Q: Which surface of the target does the binder cover? The target is a YhcG N-terminal domain-containing protein from unclassified Elusimicrobiota, possibly just one domain of it.

Target: MMKDKNMVVKKEQKSDIDKKGYNTLLNDVKSILEKAKYQTYKAVDNLRVQTYWQVGERIVREELIHKDRADYGKRIAERLANDLSVTRALLFEIIQFYRAYPIVHTLRGQLSWSHYGSLIRIQGKVVREFYEGQTIQNNWRFILPLADLKIKYSLLNIEKNFLPKKR

Starting minibinder, 73 residues: MPTLAEKLRKFIQEEGLPPQAGILIAMALDGLEEQGIPPTREEIRKYLSKKLPDPKEVEEVTEIVMRFLRRIQ

Predicted structure:
Amino acid sequence: MMKDKNMVVKKEQKSDIDKKGYNTLLNDVKSILEKAKYQTYKAVDNLRVQTYWQVGERIVREELIHKDRADYGKRIAERLANDLSVTRALLFEIIQFYRAYPIVHTLRGQLSWSHYGSLIRIQGKVVREFYEGQTIQNNWRFILPLADLKIKYSLLNIEKNFLPKKR
Amino acid sequence: MPTLAEKLRKFIQEEGLPPQAGILIAMALDGLEEQGIPPTREEIRKYLSKKLPDPKEVEEVTEIVMRFLRRIQ
């Protein structure tokens, strides 16, 4: 039972890759790679948001220790920007971020640093928090312009007609 | 305990209102809060009259704000 070395099977040449099957494979592989790339970006951005929160907390804590000195927090931020070779604008943004969100577990993993940069410029607390919730729920990629909130009733009525009520 | 903004999001969903209505309600409440003015019907109407040119829209949005405030009492 062991001698079959004289039989040569002619192999069919695979001249072409199945174009429809290959295109499906190509698209599936691209989707997997893009998903992983996106998830990596989100993870890095979430770490950046958490890190900036910690930096902001630390700077504000130092400011509170020296509350009797006018503009002490500003002076610390300016000195840190020079020593760390980062922009003063970033450090002021980080401080403003911590002051807007002083409780770390209120941060949303679905929001980027870019989202928070836009949100902290909204002065009204209820407006900011409502906008934050809507951005997450609707997966908005951009922050709606608040300057366009001169909403006419006709626009509000149009939106009502697009949102069916069920009982 | 849910925040005021979370209560507003729930109210918007329950009433079938668009998100833009929620922003307008939140703006009115934030605006009166910033001025230290209690959100009575008259004060809400006065605030909205400065922002909305149509008096019919002012009355209707005022009623929506009052309905929200009553819902969360």
């Amino acid at each position: 039972m062991m001698k079959d070395k004289n039989m040569v099977v002619k192999k069919e040449q695979k001249s072409d890759i199945d174009k429809k099957g290959y295109n499906t494979l190509l698209n599936d592989v691209k989707s997997i790679l893009e998903k992983a790339k996106y998830q990596t970006y989100k993870a890095v951005d979430n770490l950046r948001v958490q890190t900036y929160w910690q930096v902001g907390e630390r700077i504000v804590r130092e400011e509170l220790i020296h509350k009797d000195r006018a503009d002490y927090g500003k002076r610390i931020a300016e000195r840190l920007a020079n020593d760390l070779s980062v922009t003063r604008a970033l450090l002021f943004e980080i401080i403003q971020f911590y002051r807007a969100y002083p409780i770390v577990h209120t941060l949303r993993g679905q929001l980027s640093w870019s989202h928070y940069g836009s949100l902290i410029r909204i002065q009204g607390k209820v407006v900011r928090e409502f906008y934050e919730g809507q951005t997450i729920q609707n997966n908005w990629r951009f922050i709606l312009p608040l300057a366009d909130l001169k909403i006419k009733y006709s626009l509000l009525n149009i939106e009502k007609n697009f949102l069916p009520k069920k009982r | 305990m849910p925040t005021l903004a979370e209560k507003l999001r729930k109210f918007i969903q329950e009433e079938g209102l668009p998100p833009q209505a929620g922003i307008l309600i939140a703006m009115a409440l934030d605006g009166l809060e910033e001025q230290g003015i209690p959100p009575t019907r008259e004060e809400i109407r006065k605030y909205l009259s400065k922002k909305l040119p149509d008096p019919k829209e002012v009355e209707e949005v005022t009623e929506i704000v009052m309905r929200f405030l009553r819902r969360i009492q």

A: Its first two helices lie against a target helix bearing the nonpolar side chains Val126, Val127 and Phe130, with polar residues alongside. Residues named here with numbers above 100 are the target's, and the rest are the binder's. All structures and binding effects are computed, not measured in a laboratory. Each design is built on and compared with the reference, the best design so far.

Q: Ala5, in the first helix, rests against the target's Glu129 and Phe130. Does binding survive Ala5→Met intact?

A: No, it is predicted to weaken sharply. The binder has no reliable placement on the target. Alanine's methyl group lets helices approach closely, and methionine probably needs more room than there is.

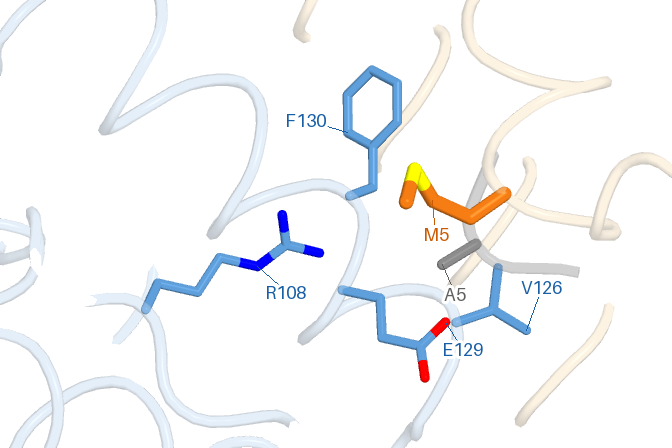
Ala5→Met near Val126, Glu129 and Phe130, with the old side chain gray, the new one orange and target residues blue. In every panel, a dashed line is a polar contact in that particular model; some don't hold up in repeat predictions, and the text doesn't count them.

Q: Neither Glu15, in the first helix, nor Leu52, in a loop, has a lasting target contact. Say we engineer Glu15→Asn and Leu52→Ile into the binder. Gain, loss, or no real change?

A: No real change is predicted. The binder shifts, but neither new side chain engages the target, which likely explains the indifference.

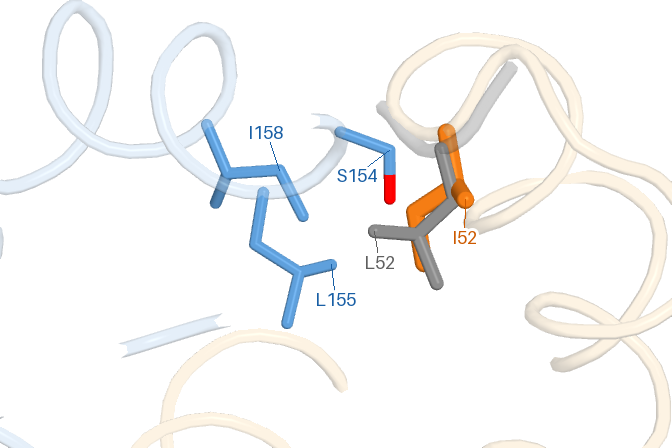
Leu52→Ile with target Ser154, Leu155 and Ile158, the old binder overlaid on the new pose.

Q: Glu60, in the fourth helix, also lacks a steady contact. Tell me whether Glu60→Phe affects binding.

A: It doesn't appear to in the predictions. The binder repositions and the ring meets the target's Ile158 and Glu159, but this extra contact seems to add little.

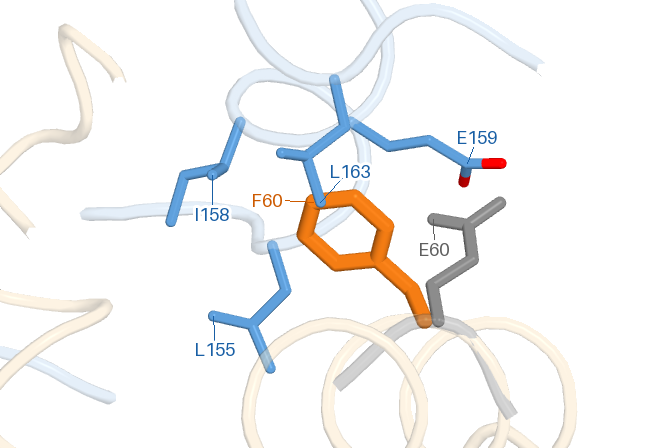
Glu60→Phe with target Ile158 and Glu159, the old binder overlaid on the new pose.

Q: Glu57, on the same helix, has no regular partner either. How does Glu57→Gln alter recognition of the target?

A: Predicted recognition is essentially unchanged. In a shifted pose, the glutamine only grazes the target's Tyr153, Ser154, Leu156 and Asn157, probably too lightly to matter.

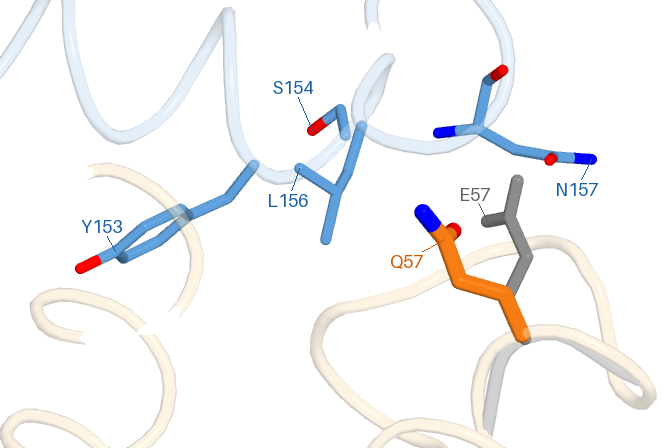
Glu57→Gln with target Tyr153, Ser154, Leu156 and Asn157, the old binder overlaid on the new pose.

Q: At that same unengaged position, is the Glu57→Tyr variant a weaker or stronger partner?

A: Apparently neither, as modelled. The binder moves and the tyrosine lies against the target's Ile158 and Glu159, while binder Glu6 loses its salt bridge to target Arg108. These may offset each other, or both may matter little.

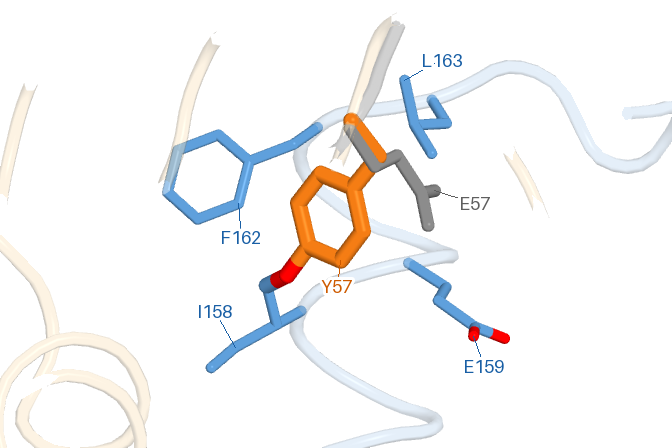
Glu57→Tyr with target Ile158 and Glu159, the old binder overlaid on the new pose.

Q: Leu8, in the first helix, contacts the target's Phe130. What's the likely effect of Leu8→Phe?

A: Likely a large loss in predicted binding, with no dependable bound arrangement. Both residues are hydrophobic, so shape is the probable cause: a broad, rigid ring may not fit where leucine does.

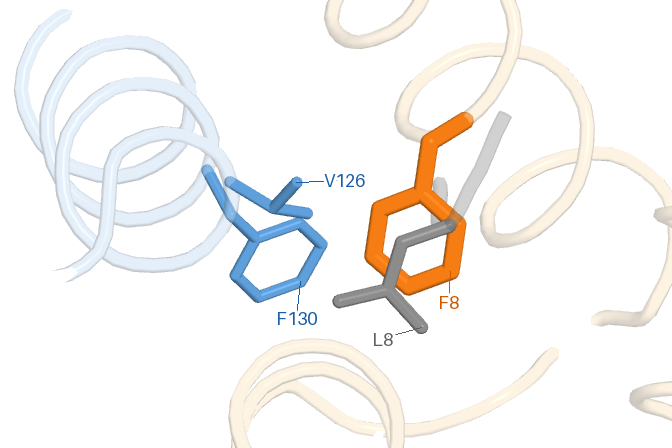
Leu8→Phe near target Val126 and Phe130.

Q: Back to Ala5, against the target's Glu129 and Phe130. Does binding survive Ala5→Arg intact?

A: No, predicted binding falls steeply, and the binder's position becomes uncertain. Arginine could in principle pair with Glu129, but, as with methionine, its length seems to be the obstacle.

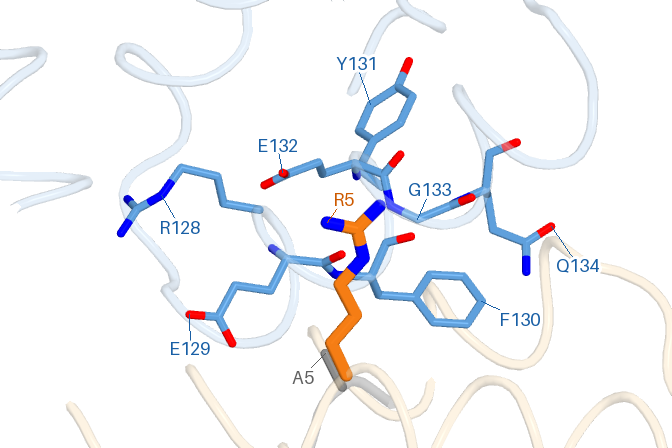
Ala5→Arg with target Glu129, Phe130 and Gly133, the variant overlaid on the earlier pose.

Q: In the second helix, Ile23 touches the target's Phe130, and Ala26 touches Val126 and Val127. Say we introduce Ile23→Leu and Ala26→Ile. Gain, loss, or no real change?

A: A large predicted loss, without a convincing complex. Isoleucine may crowd the two valines, or leucine's different branching may suit Phe130 poorly. Either change could be responsible.

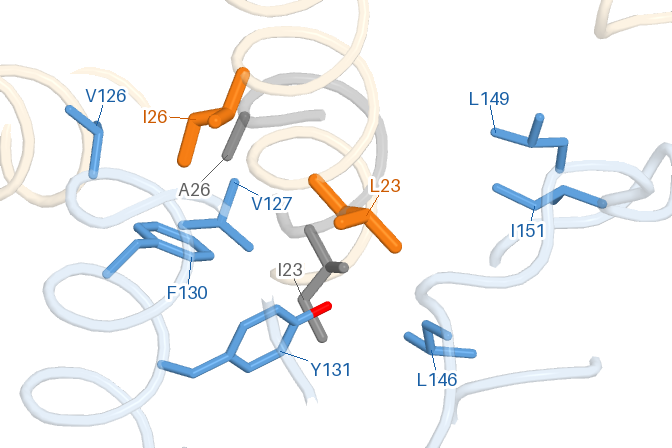
Ile23→Leu and Ala26→Ile near target Val126, Val127 and Phe130.

Q: Leu17, in a loop, brushes the target's Leu163, and Glu57 has no steady partner. Tell me whether Leu17→Val with Glu57→Gln affects binding.

A: It doesn't appear to, by the predictions. The shorter valine loses that faint contact, and the glutamine just skims target Leu156. Both contacts are probably too marginal to count.

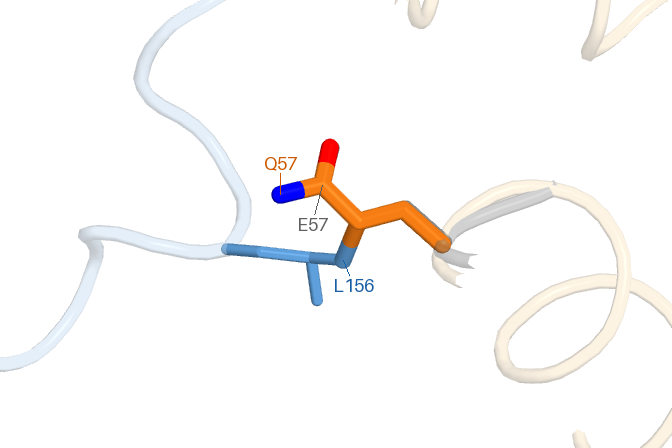
Glu57→Gln with target Leu156, the old binder overlaid on the new pose.

Q: In the first helix, Arg9 lies against the target's Phe130 and Gly133 and hydrogen-bonds to Gln137, while Ile12 also touches Phe130. How do Arg9→Tyr and Ile12→Tyr alter recognition?

A: Predicted recognition worsens greatly, and no trustworthy pose emerges. Two large rings may overcrowd Phe130, though their separate effects are unknown.

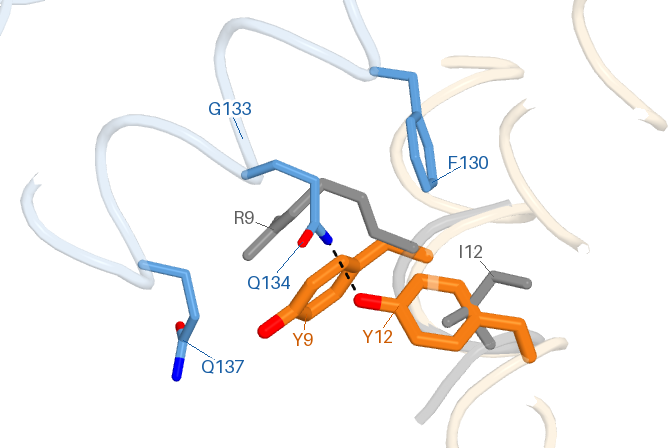
Arg9→Tyr and Ile12→Tyr near target Phe130, Gly133 and Gln137.

Q: Take the same pair around the target's Phe130. Is the variant with Arg9→Lys and Ile12→Leu a weaker or stronger partner?

A: Much weaker, it appears from the modelling, again with no settled placement. Charge and hydrophobicity are preserved, so precise shape or hydrogen-bond geometry may matter at one or both positions.

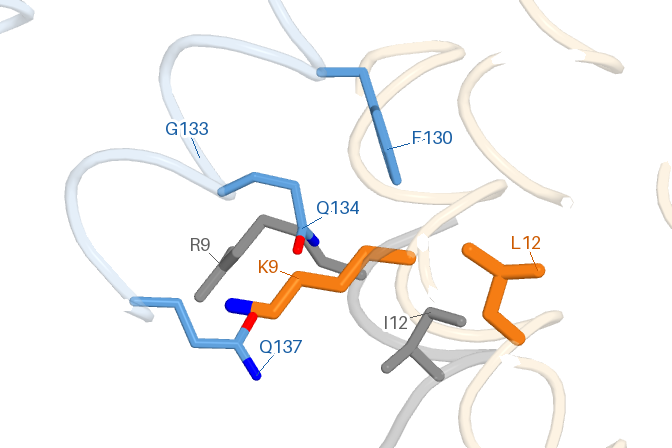
Arg9→Lys and Ile12→Leu near target Phe130, Gly133 and Gln137.

Q: What's the likely effect of Arg9→Asn alone, replacing the residue that reaches the target's Gln137?

A: Likely a gain in predicted binding, and this design becomes the reference. The binder shifts, and Asn9 keeps the contacts with Phe130 and Gly133 while hydrogen-bonding to target Gln134, including its backbone. A short amide probably suits this close approach and gives up less flexibility on binding than arginine.

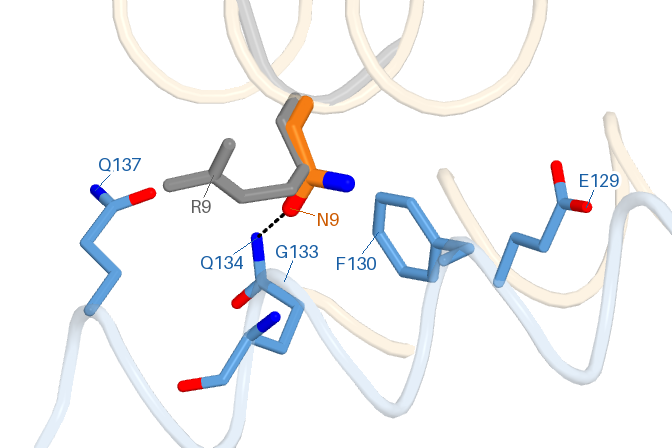
Arg9→Asn near target Phe130, Gly133, Gln134 and Gln137.

Q: Leu24, in the second helix, touches the target's Tyr153, while Glu42, in the third, has no stable contact. Does binding survive Leu24→Tyr and Glu42→Asp intact?

A: Yes, and it is predicted to improve, so both changes join Asn9 in the reference. Tyr24 lies against the target's Leu146, Lys150 and Leu155 and hydrogen-bonds to Lys150. With the pose adjusted, binder Pro18 and Pro19 reach Tyr153, and binder Gln20 bonds to its backbone. Asp42 stays out of contact, so the tyrosine's broader coverage is the likelier cause, although it isn't tested alone.

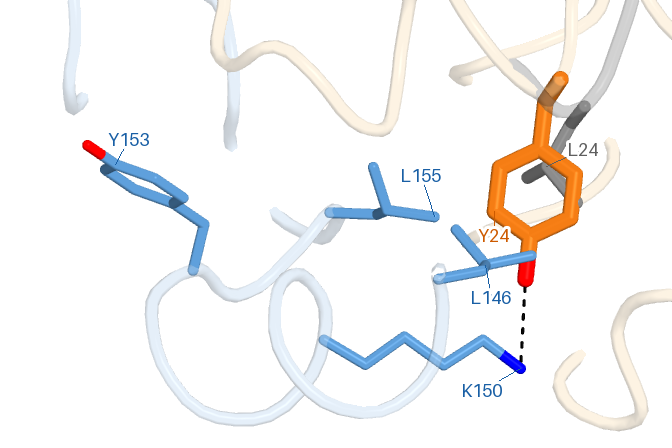
Leu24→Tyr near target Leu146, Lys150, Tyr153 and Leu155.

Q: Asn9 bonds to the target's Gln134. Asp30, in the second helix, touches Gly124 and Val126 and hydrogen-bonds to the backbone of Lys125, Val126 and Val127. Say we make Asn9→Arg and Asp30→Glu. Gain, loss, or no real change?

A: A large predicted loss. Arg9 touches Gln134 without bonding to it. Glu30 keeps the backbone bonds, but the binder moves: Ala5 gains contact with target Phe130, Pro19 leaves target Leu149 and Tyr153, and Gln20 loses its bond. Restoring arginine presumably undoes the earlier gain, and the longer glutamate may also displace the helix.

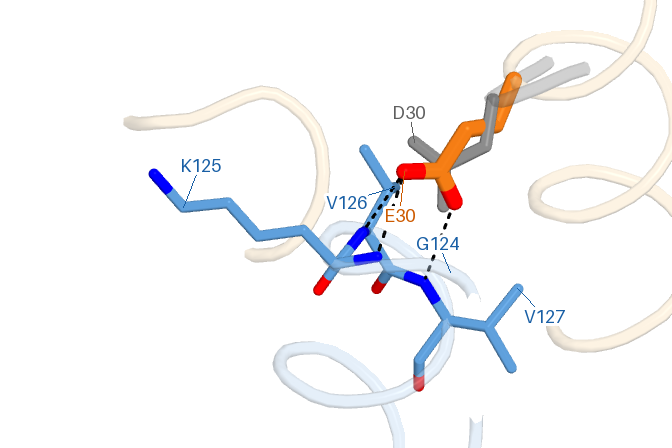
Asp30→Glu near target Gly124, Lys125, Val126 and Val127.

Q: Thr3, in the opening loop, grazes the target's Glu129, and Ala5 now rests on Glu129 alone. Tell me whether Thr3→His with Ala5→His affects binding.

A: It seems to: predicted binding weakens considerably. His3 makes no lasting contact. His5 hydrogen-bonds to Glu129, but binder Tyr24 loses target Lys150 and binder Pro19 loses target Leu149. Bulk at position 5 may disturb the distant contacts, though His3 could contribute.

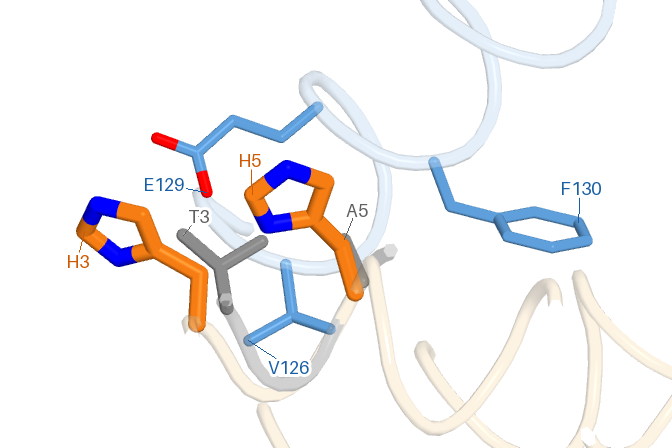
Thr3→His and Ala5→His near target Val126, Glu129 and Phe130.

Q: Ala5 sits against the target's Glu129. Gln20, in the second helix, contacts Leu149, Tyr153 and Leu155 and bonds to Tyr153's backbone. How do Ala5→Asp and Gln20→Met alter recognition?

A: Recognition is predicted to worsen severely, leaving no credible bound structure. Aspartate puts a negative charge beside Glu129, and methionine cannot make glutamine's hydrogen bond. The earlier results cast suspicion on position 5, but the two changes aren't separated.

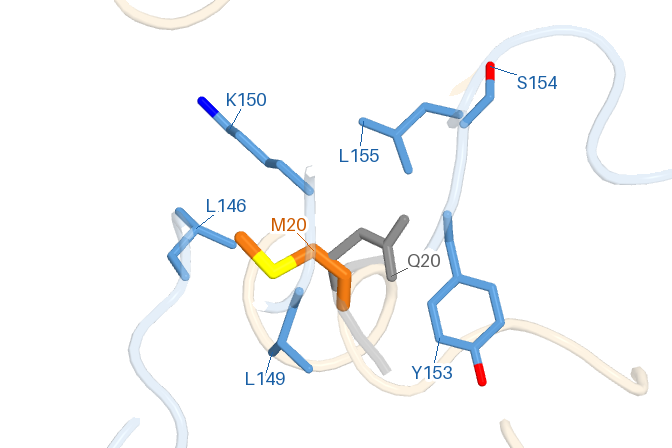
Gln20→Met with target Leu149, Tyr153 and Leu155, the variant overlaid on the earlier pose.

Q: Gln20 has those same contacts, and Ile23 now touches the target's Phe130, Tyr131 and Leu146. Is the variant with Gln20→Tyr and Ile23→Val a weaker or stronger partner?

A: Stronger, the predictions suggest, and both changes enter the reference. Tyr20 gives up the backbone bond but lies against the target's Leu149, Lys150, Tyr153 and Phe162. Val23 keeps isoleucine's partners. Binder Ala21 reaches Phe162, binder Met27 reaches Leu146, and binder Glu57 forms a salt bridge with Lys150, while Tyr24 loses Lys150 and Pro19 loses Leu149. The ring plausibly suits this largely nonpolar patch and the smaller valine may ease the fit, but neither earns the credit alone.

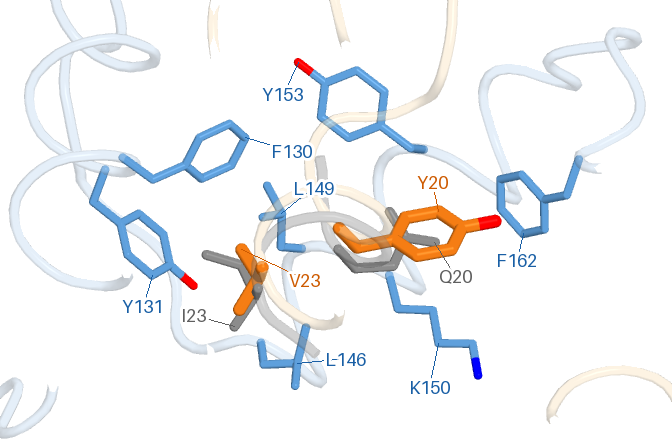
Gln20→Tyr and Ile23→Val near target Phe130, Leu146, Leu149, Tyr153 and Phe162.

Q: Leu4, early in the first helix, touches the target's Val126. What's the likely effect of Leu4→Gly?

A: Likely no real change in predicted binding, so the reference keeps leucine. Glycine loses the contact, which suggests that it contributes little.

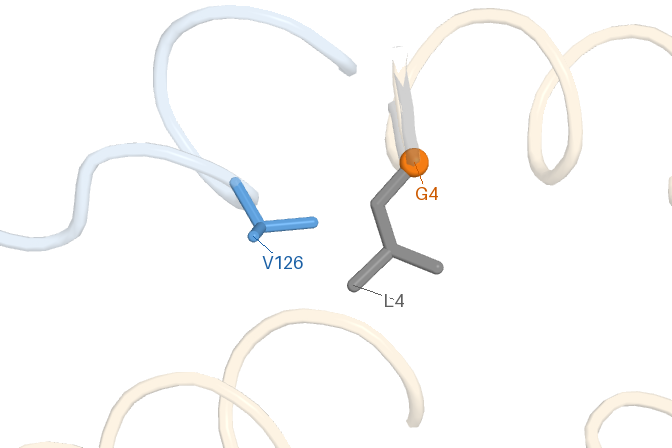
Leu4→Gly near target Val126.

Q: Which design is best overall?

A: The one carrying Arg9→Asn, Gln20→Tyr, Ile23→Val, Leu24→Tyr and Glu42→Asp. It is predicted to bind far better than the starting design, with a confidently modelled interface.

Final sequence: MPTLAEKLNKFIQEEGLPPYAGVYIAMALDGLEEQGIPPTRDEIRKYLSKKLPDPKEVEEVTEIVMRFLRRIQ

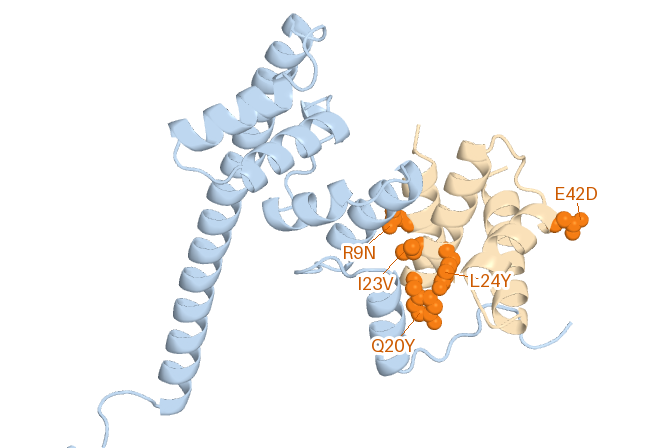
The final complex, with the target pale blue, the binder pale orange and side chains that differ from the start as orange spheres.

Q: What does this target want from a binder?

A: The predictions favor a close fit around the target's Val126, Val127 and Phe130. That means alanine at binder position 5, aliphatic side chains at Leu8, Ile12, Val23 and Ala26, and short polar anchors at either end: Asn9 bonding to target Gln134, and Asp30 to the target backbone at 125 to 127. They also favor tyrosines at binder positions 20 and 24, on the patch formed by the target's Leu146, Leu149, Tyr153 and Phe162. Support for positions 12, 20, 23, 24, 26 and 30 comes from paired changes, so it is less certain.

The predictions argue against extra bulk at positions 5 and 8, and against assuming that similar residues are interchangeable near Phe130. Removing Leu4's side chain or adding rings at 57 or 60 makes little predicted difference where tried. A new contact appears useful only if the rest of the binder stays well seated.